User: The target is a KTSC domain-containing protein from Acetobacteraceae: MPTFPNSKAIASADYDPTTRRLVIQFRDGWKHYTYYNVPASVYQGLLQAPSAGRYVDTQIKPYYSVG

The starting nanobody, numbered sequentially along its chain, is: EVQVVESGGGLVQPGGSLRLSCAASGFTLSYRILAMAWYRQAPGNQHERVAIIFLDGGTNYRDSVKGRFTISRDNAKNTGYLQMNSLKSEDTAVYYCATQVLDRGPDFEPRDYWGQGTQVTVSS

Predicted starting complex, target first:
Amino acid sequence: MPTFPNSKAIASADYDPTTRRLVIQFRDGWKHYTYYNVPASVYQGLLQAPSAGRYVDTQIKPYYSVG
Amino acid sequence: EVQVVESGGGLVQPGGSLRLSCAASGFTLSYRILAMAWYRQAPGNQHERVAIIFLDGGTNYRDSVKGRFTISRDNAKNTGYLQMNSLKSEDTAVYYCATQVLDRGPDFEPRDYWGQGTQVTVSS
């Protein structure tokens, strides 16, 4: 399970390719969100992004439902 | 079933120290504790987060406890700790351990688990 030691926003992300659920733990407060129907390519983009927090804000939050 | 139990509270004089423990049990192999936090609530106040520690060891503290309190976790024991030094009367509260647990099994669903609280009283 990957962590993001250089991110001020994201502590960890867990992805299940079977259910296509992406669980993100944020460092700000007591926040975690489950994003639904996330393609594996989007998850891989998060892992490779120069800024994980910006990637979530621009590529995940606008397009995928939360639970 | 996951259960969270706090211990280590008590009565202490100002300047004293206490170490709170938070034991999580009912763990299966699919469980991952994403974060552990300590909250506190004094009478007449809203509850407030005191400290949080993430899976990667990163921490955040409330400003009023910074330098006095230290959160840690032992992942092998599914246990978290709050070392409380230089205690002040304003630290008097019920302290609650909270955990964010991801069950990576069939549900793949995060859940929050809270203990029942442990009383910390700092009295001159």
């Amino acid at each position: 399970m990957p962590t993001f030691p250089n991110s001020k926003a994201i502590a960890s992300a867990d992805y299940d390719p079977t259910t296509r659920r992406l669980v993100i733990q944020f460092r700000d407060g007591w926040k975690h969100y489950t994003y639904y129907n996330v393609p594996a390519s989007v998850y891989q983009g998060l892992l490779q992004a120069p800024s994980a927090g910006r990637y979530v804000d621009t590529q995940i939050k606008p397009y995928y439902s939360v639970g | 079933e996951v259960q969270v139990v706090e211990s280590g509270g008590g009565l202490v004089q100002p300047g004293g120290s206490l170490r709170l423990s938070c034991a999580a049990s009912g763990f299966t192999l699919s469980y991952r504790i994403l974060a552990m936090a300590w909250y506190r609530q004094a009478p007449g106040n809203q509850h407030e987060r005191v400290a949080i520690i993430f899976l990667d060891g990163g921490t955040n503290y409330r400003d009023s406890v910074k330098g006095r309190f230290t959160i840690s976790r032992d992942n092998a024991k599914n246990t978290g700790y709050l070392q409380m030094n230089s205690l002040k009367s304003e630290d008097t509260a019920v302290y609650y351990c909270a955990t964010q647990v991801l069950d990576r099994g069939p549900d793949f669903e995060p859940r929050d688990y809270w203990g029942q609280g442990t009383q910390v009283t700092v009295s001159s």

Reply: Every structure and binding verdict here is a prediction from a modeled interface, not a measurement.

User: If leucine 34 to histidine and phenylalanine 108 to arginine are the nanobody's only changes, does binding stay the same?

Reply: No, predicted binding falls sharply. In the starting design, our reference, CDR3's Phe108 lies against target Asp14, Tyr15, Asp16, Arg21 and Val23, while CDR1's Leu34 only grazes the surface. The mutant has no reliable pose, and neither substitution can be blamed alone.

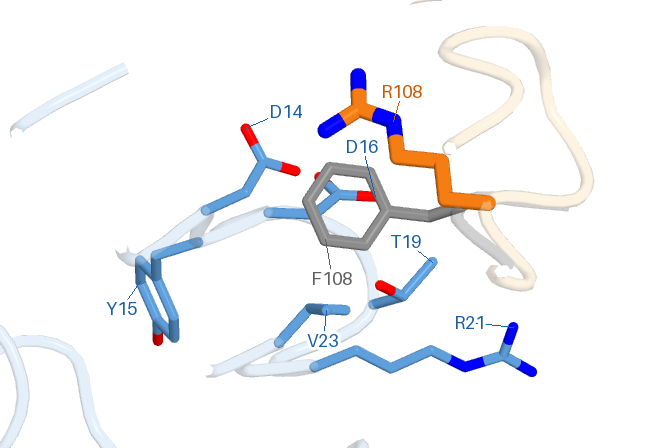
Phenylalanine 108 to arginine near target Asp14, Tyr15 and Asp16, with the old side chain gray, the new orange and target residues blue. The close-ups each come from a single predicted structure, whose polar contacts are dashed; a bond that most other predictions lack is treated as absent in the text.

User: Give a verdict on aspartate 107 to phenylalanine with phenylalanine 108 to methionine: tighter, looser or the same?

Reply: Looser, by prediction. In the reference, CDR3's Asp107 makes a backbone hydrogen bond to target Arg21. Moving the aromatic ring one position earlier may spoil the loop's fit, though the mutant's placement is uncertain.

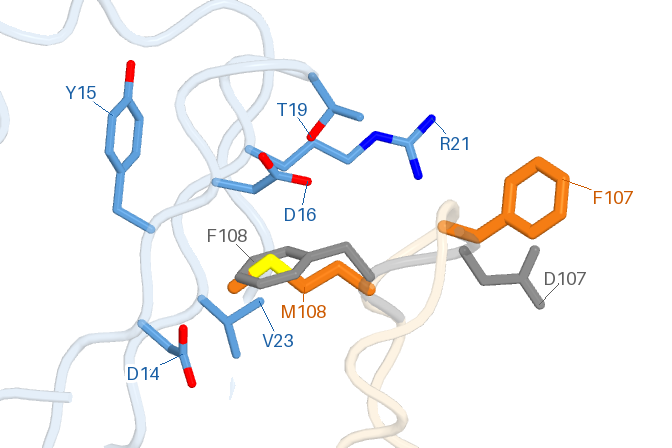
Aspartate 107 to phenylalanine and phenylalanine 108 to methionine near target Tyr15 and Arg21.

User: How does the mutant with phenylalanine 54 to leucine and aspartate 56 to tryptophan bind?

Reply: It is predicted to bind more weakly than the reference. In CDR2, Phe54 rests on target Ala11, Gln25 and Arg27, while Asp56 touches target Thr3 and pairs with Arg27. The new contacts are uncertain, but tryptophan cannot form that salt bridge.

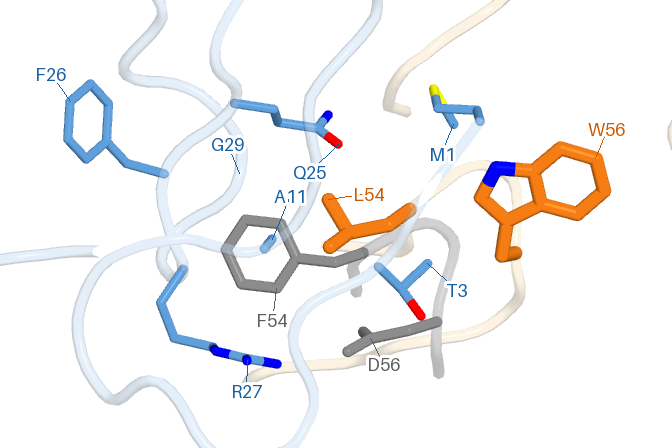
Phenylalanine 54 to leucine and aspartate 56 to tryptophan near target Thr3, Ala11 and Arg27.

User: Does alanine 35 to aspartate with phenylalanine 108 to valine compromise recognition?

Reply: Yes, predicted recognition suffers greatly. CDR1's Ala35 skims target Gln25 and Trp30. No dependable pose emerges, but a charge there may be costly to bury, and valine offers less surface than Phe108.

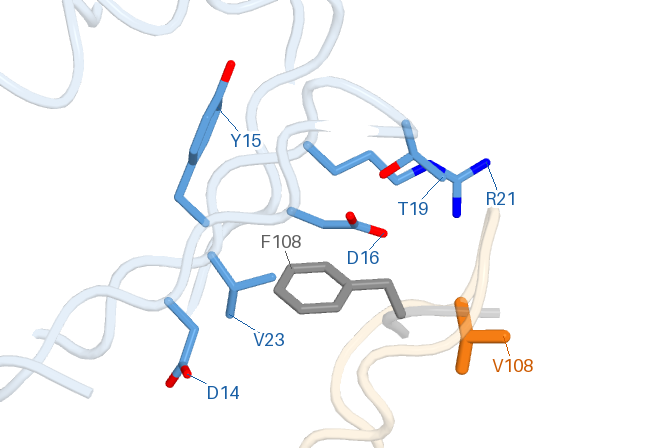
Phenylalanine 108 to valine, laid onto the earlier design's pose, near target Tyr15 and Val23.

User: Is alanine 37 to arginine with phenylalanine 54 to asparagine bad news for binding?

Reply: Yes, binding is expected to weaken. The nanobody's small Ala37 sits against target Trp30, where arginine may be crowded, and asparagine lacks Phe54's ring. Both explanations are tentative without a trustworthy pose.

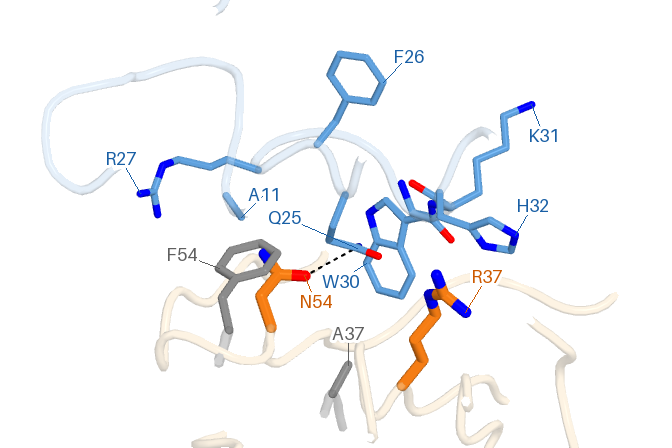
Alanine 37 to arginine and phenylalanine 54 to asparagine near target Arg27 and Trp30.

User: Classify phenylalanine 54 to serine with aspartate 112 to lysine: enhancing, neutral or detrimental?

Reply: Detrimental to predicted affinity. CDR3's Asp112 hydrogen-bonds to target Trp30 and His32 in the reference. Lysine's side chain cannot accept such bonds and serine is much smaller than phenylalanine, so either could hurt, although the new geometry is unresolved.

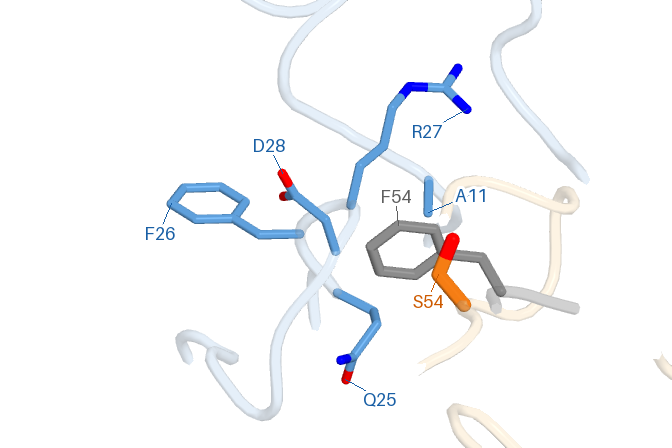
Phenylalanine 54 to serine near target Ala11, Gln25 and Arg27.

User: With only alanine 98 to tryptophan and proline 110 to glutamine, does binding stay the same?

Reply: Yes, predicted binding is about the same, so the reference stays. In CDR3, Gln110 keeps proline's contact with target Val23 and His32 and adds hydrogen bonds to His32 and Thr34. However, Trp98 only brushes target Trp30, which Ala98 rests against, and the nanobody's Arg104 loses its salt bridge to target Asp14. Gains and losses may cancel.

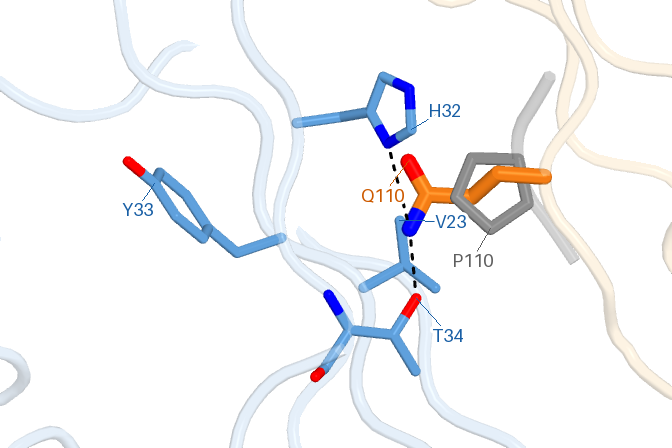
Proline 110 to glutamine near target Val23, His32 and Thr34.

User: Tighter, looser or the same for arginine 32 to serine with phenylalanine 54 to glutamine?

Reply: Looser, as modeled. CDR1's Arg32 touches target Met1 and forms a salt bridge with Asp14. The mutant gives up both that charge and the ring at 54, and it cannot be placed reliably enough to say more.

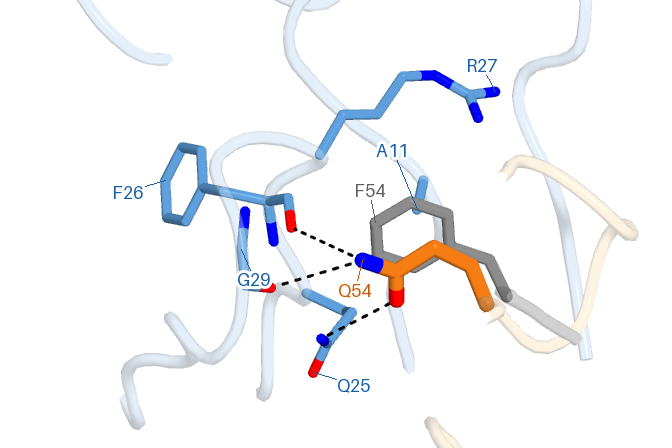
Phenylalanine 54 to glutamine near target Ala11, Gln25 and Arg27.

User: How does aspartate 107 to glycine with proline 110 to valine compare with the reference?

Reply: It is predicted to bind more tightly and becomes the new reference. Gly107 keeps the backbone bond to target Arg21, and Val110 covers target Val23 and His32 as proline does. The nanobody's Arg32 even loses its salt bridge, so the contacts do not explain the gain. Perhaps CDR3 settles more easily with a freer backbone.

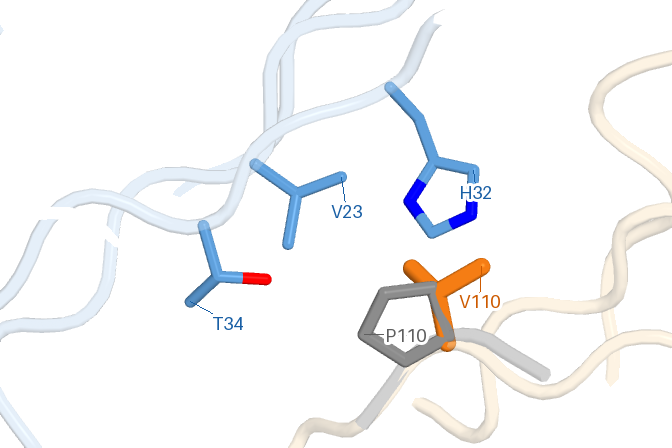
Proline 110 to valine near target Val23 and His32.

User: Does glutamine 100 to lysine with proline 106 to arginine compromise recognition?

Reply: No, predicted recognition improves, and both CDR3 substitutions join the reference. Lys100 trades glutamine's hydrogen bond to target Gln25 for one to His32, still lying against Trp30 and His32 and bonding to Trp30's backbone. Its long, charged side chain may suit those rings. Pro106 grazes target Thr19, whereas Arg106 finds no lasting partner, though it could help indirectly. Elsewhere, the nanobody's Ala35 settles onto target Trp30, and its Arg32 replaces Arg104 in pairing with target Asp14.

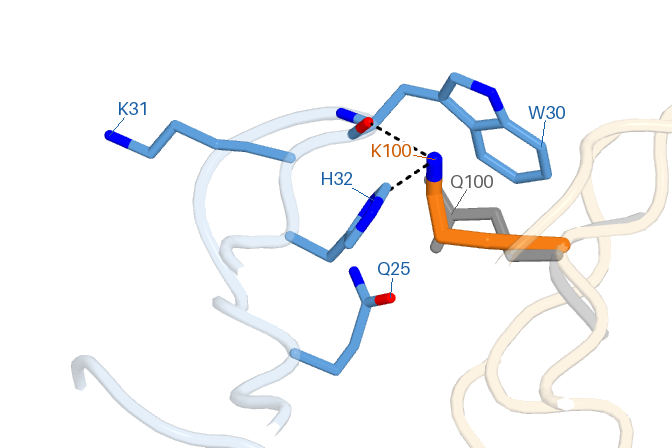
Glutamine 100 to lysine near target Gln25, Trp30 and His32.

User: Is phenylalanine 54 to isoleucine with aspartate 56 to methionine bad news?

Reply: Yes, very bad news for predicted binding. Ile54 retains target Gln25 and Arg27 but misses Ala11 and Phe26, which the reference's ring reaches. Met56 touches target Met1 and Thr3 but forfeits the Arg27 salt bridge. Hydrophobicity alone seems a poor replacement for shape and charge.

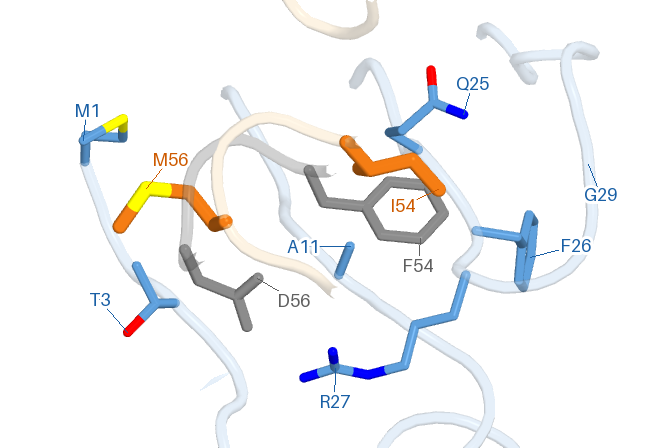
Phenylalanine 54 to isoleucine and aspartate 56 to methionine near target Thr3, Phe26 and Arg27.

User: Is aspartate 56 to alanine with phenylalanine 108 to methionine enhancing, neutral or detrimental?

Reply: Strongly detrimental, by prediction. Ala56 still meets target Thr3 but cannot pair with Arg27. Met108 reaches the same target residues as phenylalanine, which points toward the lost salt bridge, although a flexible chain may also fit less snugly than a ring.

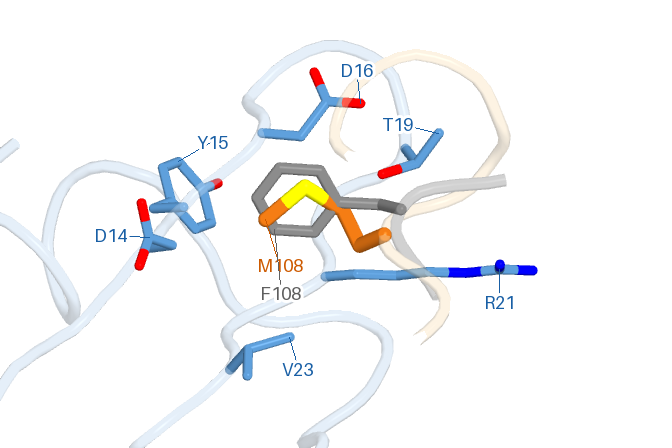
Phenylalanine 108 to methionine near target Tyr15, Arg21 and Val23.

User: If threonine 99 to isoleucine and phenylalanine 108 to arginine are the only differences, is binding unchanged?

Reply: Yes, computed binding is about the same, and neither is carried forward. CDR3's position 99 only skims target Trp30 either way. Arg108 loses target Tyr15, Arg21 and Val23 but forms salt bridges with Asp14 and Asp16, so charge may compensate for packing. The earlier Arg108 mutant's steep drop may therefore reflect its His34 or its different background.

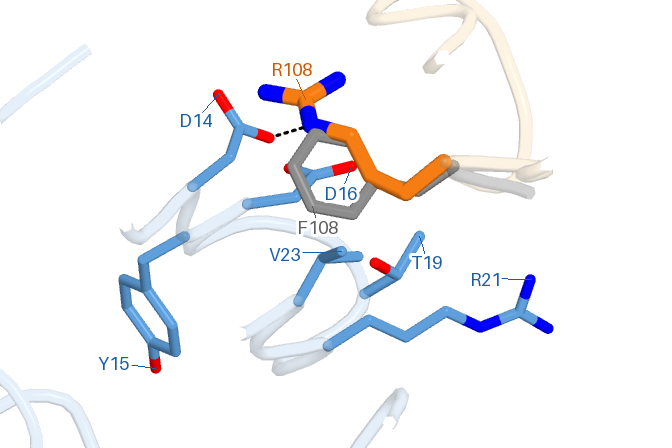
Phenylalanine 108 to arginine near target Asp14 and Asp16.

User: What is the verdict on arginine 32 to methionine with phenylalanine 54 to lysine?

Reply: Much looser, as modeled. Met32 keeps target Met1 but loses Asp14 and the salt bridge. Lys54 still touches target Ala11 and Gln25 and hydrogen-bonds to the backbone of Phe26, Arg27 and Gly29. Those bonds apparently cannot repay the combined loss of ring and ion pair.

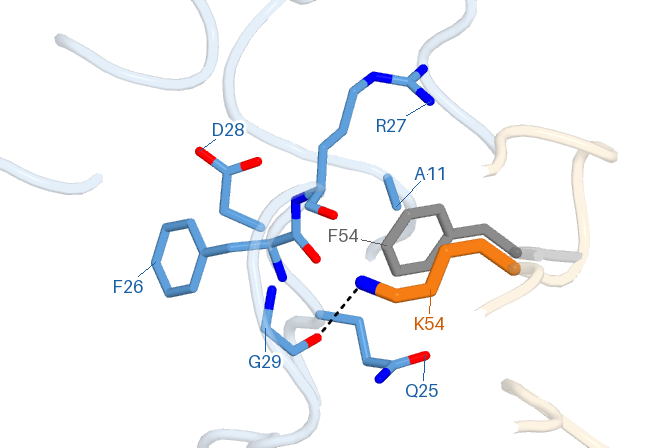
Phenylalanine 54 to lysine near target Phe26, Arg27 and Gly29.

User: Describe how the mutant with alanine 98 to valine and phenylalanine 108 to histidine binds.

Reply: It is expected to bind more weakly than the reference. Val98 loses alanine's contact with target Trp30. His108 hydrogen-bonds to target Asp14 and Asp16 but gives up Tyr15, Arg21 and Val23. Being mostly uncharged, histidine may compensate less well than arginine, though its effect is not isolated.

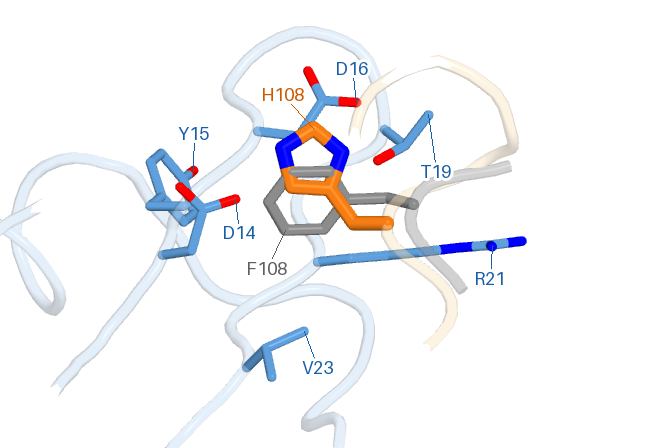
Phenylalanine 108 to histidine near target Asp14 and Asp16.

User: Does aspartate 56 to methionine with valine 110 to methionine compromise recognition?

Reply: Yes, severely, according to the prediction. Met56 cannot supply the charge that pairs with target Arg27, and Met110 may fit less neatly than valine against target Val23 and His32. The pose is too uncertain to confirm either idea.

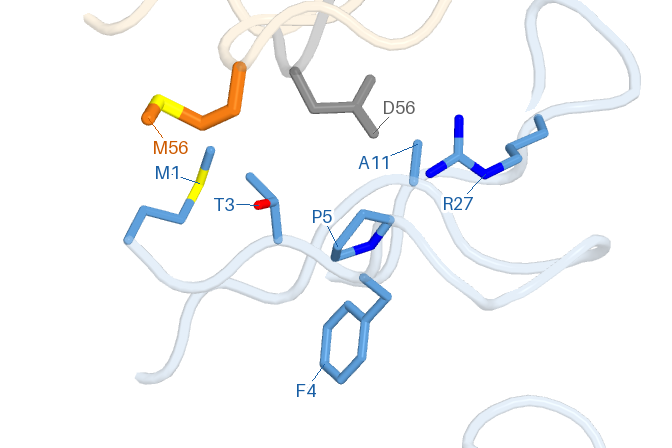
Aspartate 56 to methionine near target Thr3 and Arg27.

User: Classify aspartate 56 to tryptophan with lysine 100 to glutamine.

Reply: Strongly detrimental to predicted affinity. Trp56 touches target Ala11 but abandons Thr3 and the Arg27 salt bridge, and nearby Phe54 loses target Phe26. The restored Gln100 regains its hydrogen bond to target Gln25 and drops the one to His32. Both substitutions may contribute.

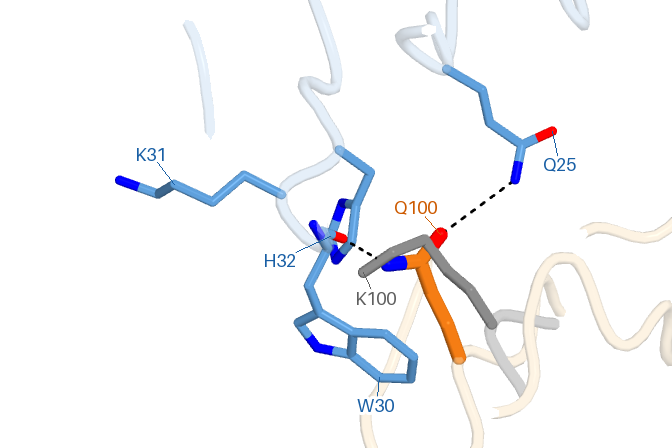
Lysine 100 to glutamine near target Gln25, Trp30 and His32.

User: Which design is best overall, and what does this target want?

Reply: The best carries aspartate 107 to glycine, proline 110 to valine, glutamine 100 to lysine and proline 106 to arginine: EVQVVESGGGLVQPGGSLRLSCAASGFTLSYRILAMAWYRQAPGNQHERVAIIFLDGGTNYRDSVKGRFTISRDNAKNTGYLQMNSLKSEDTAVYYCATKVLDRGRGFEVRDYWGQGTQVTVSS

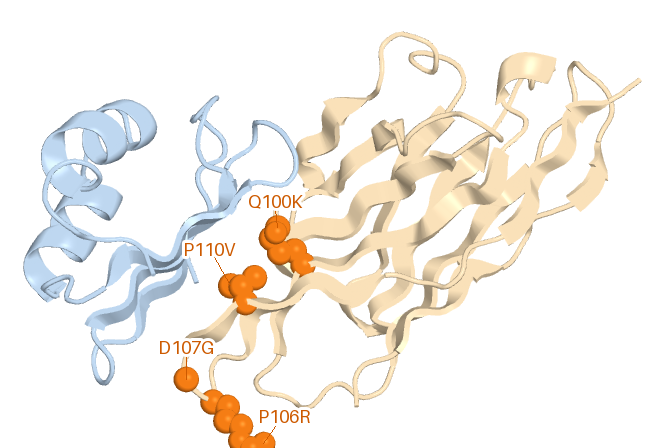
The final complex, with the target pale blue, the nanobody pale orange and side chains that differ from the start as orange spheres.

It is predicted to bind far better than the start, with moderate confidence in the interface. Because substitutions come in pairs, preferences at single positions are inferences.

The predictions favor a nanobody with aromatic Phe54 over target Ala11 and Gln25 to Arg27, acidic Asp56 facing target Arg27, and an arginine near target Asp14. Around target Trp30 and His32, they favor small alanines at 35, 37 and 98, together with Lys100, a compact Val110 and the acceptor Asp112. Position 107 needs only its backbone to reach target Arg21. Phe108 suits the patch around target Tyr15 and Val23, although arginine can be tolerated there, apparently by pairing with the target's aspartates.

Above all, they argue against removing the ring at 54 or the charge at 56, or putting a smaller residue at 108, since every mutant that does so is predicted to bind more weakly.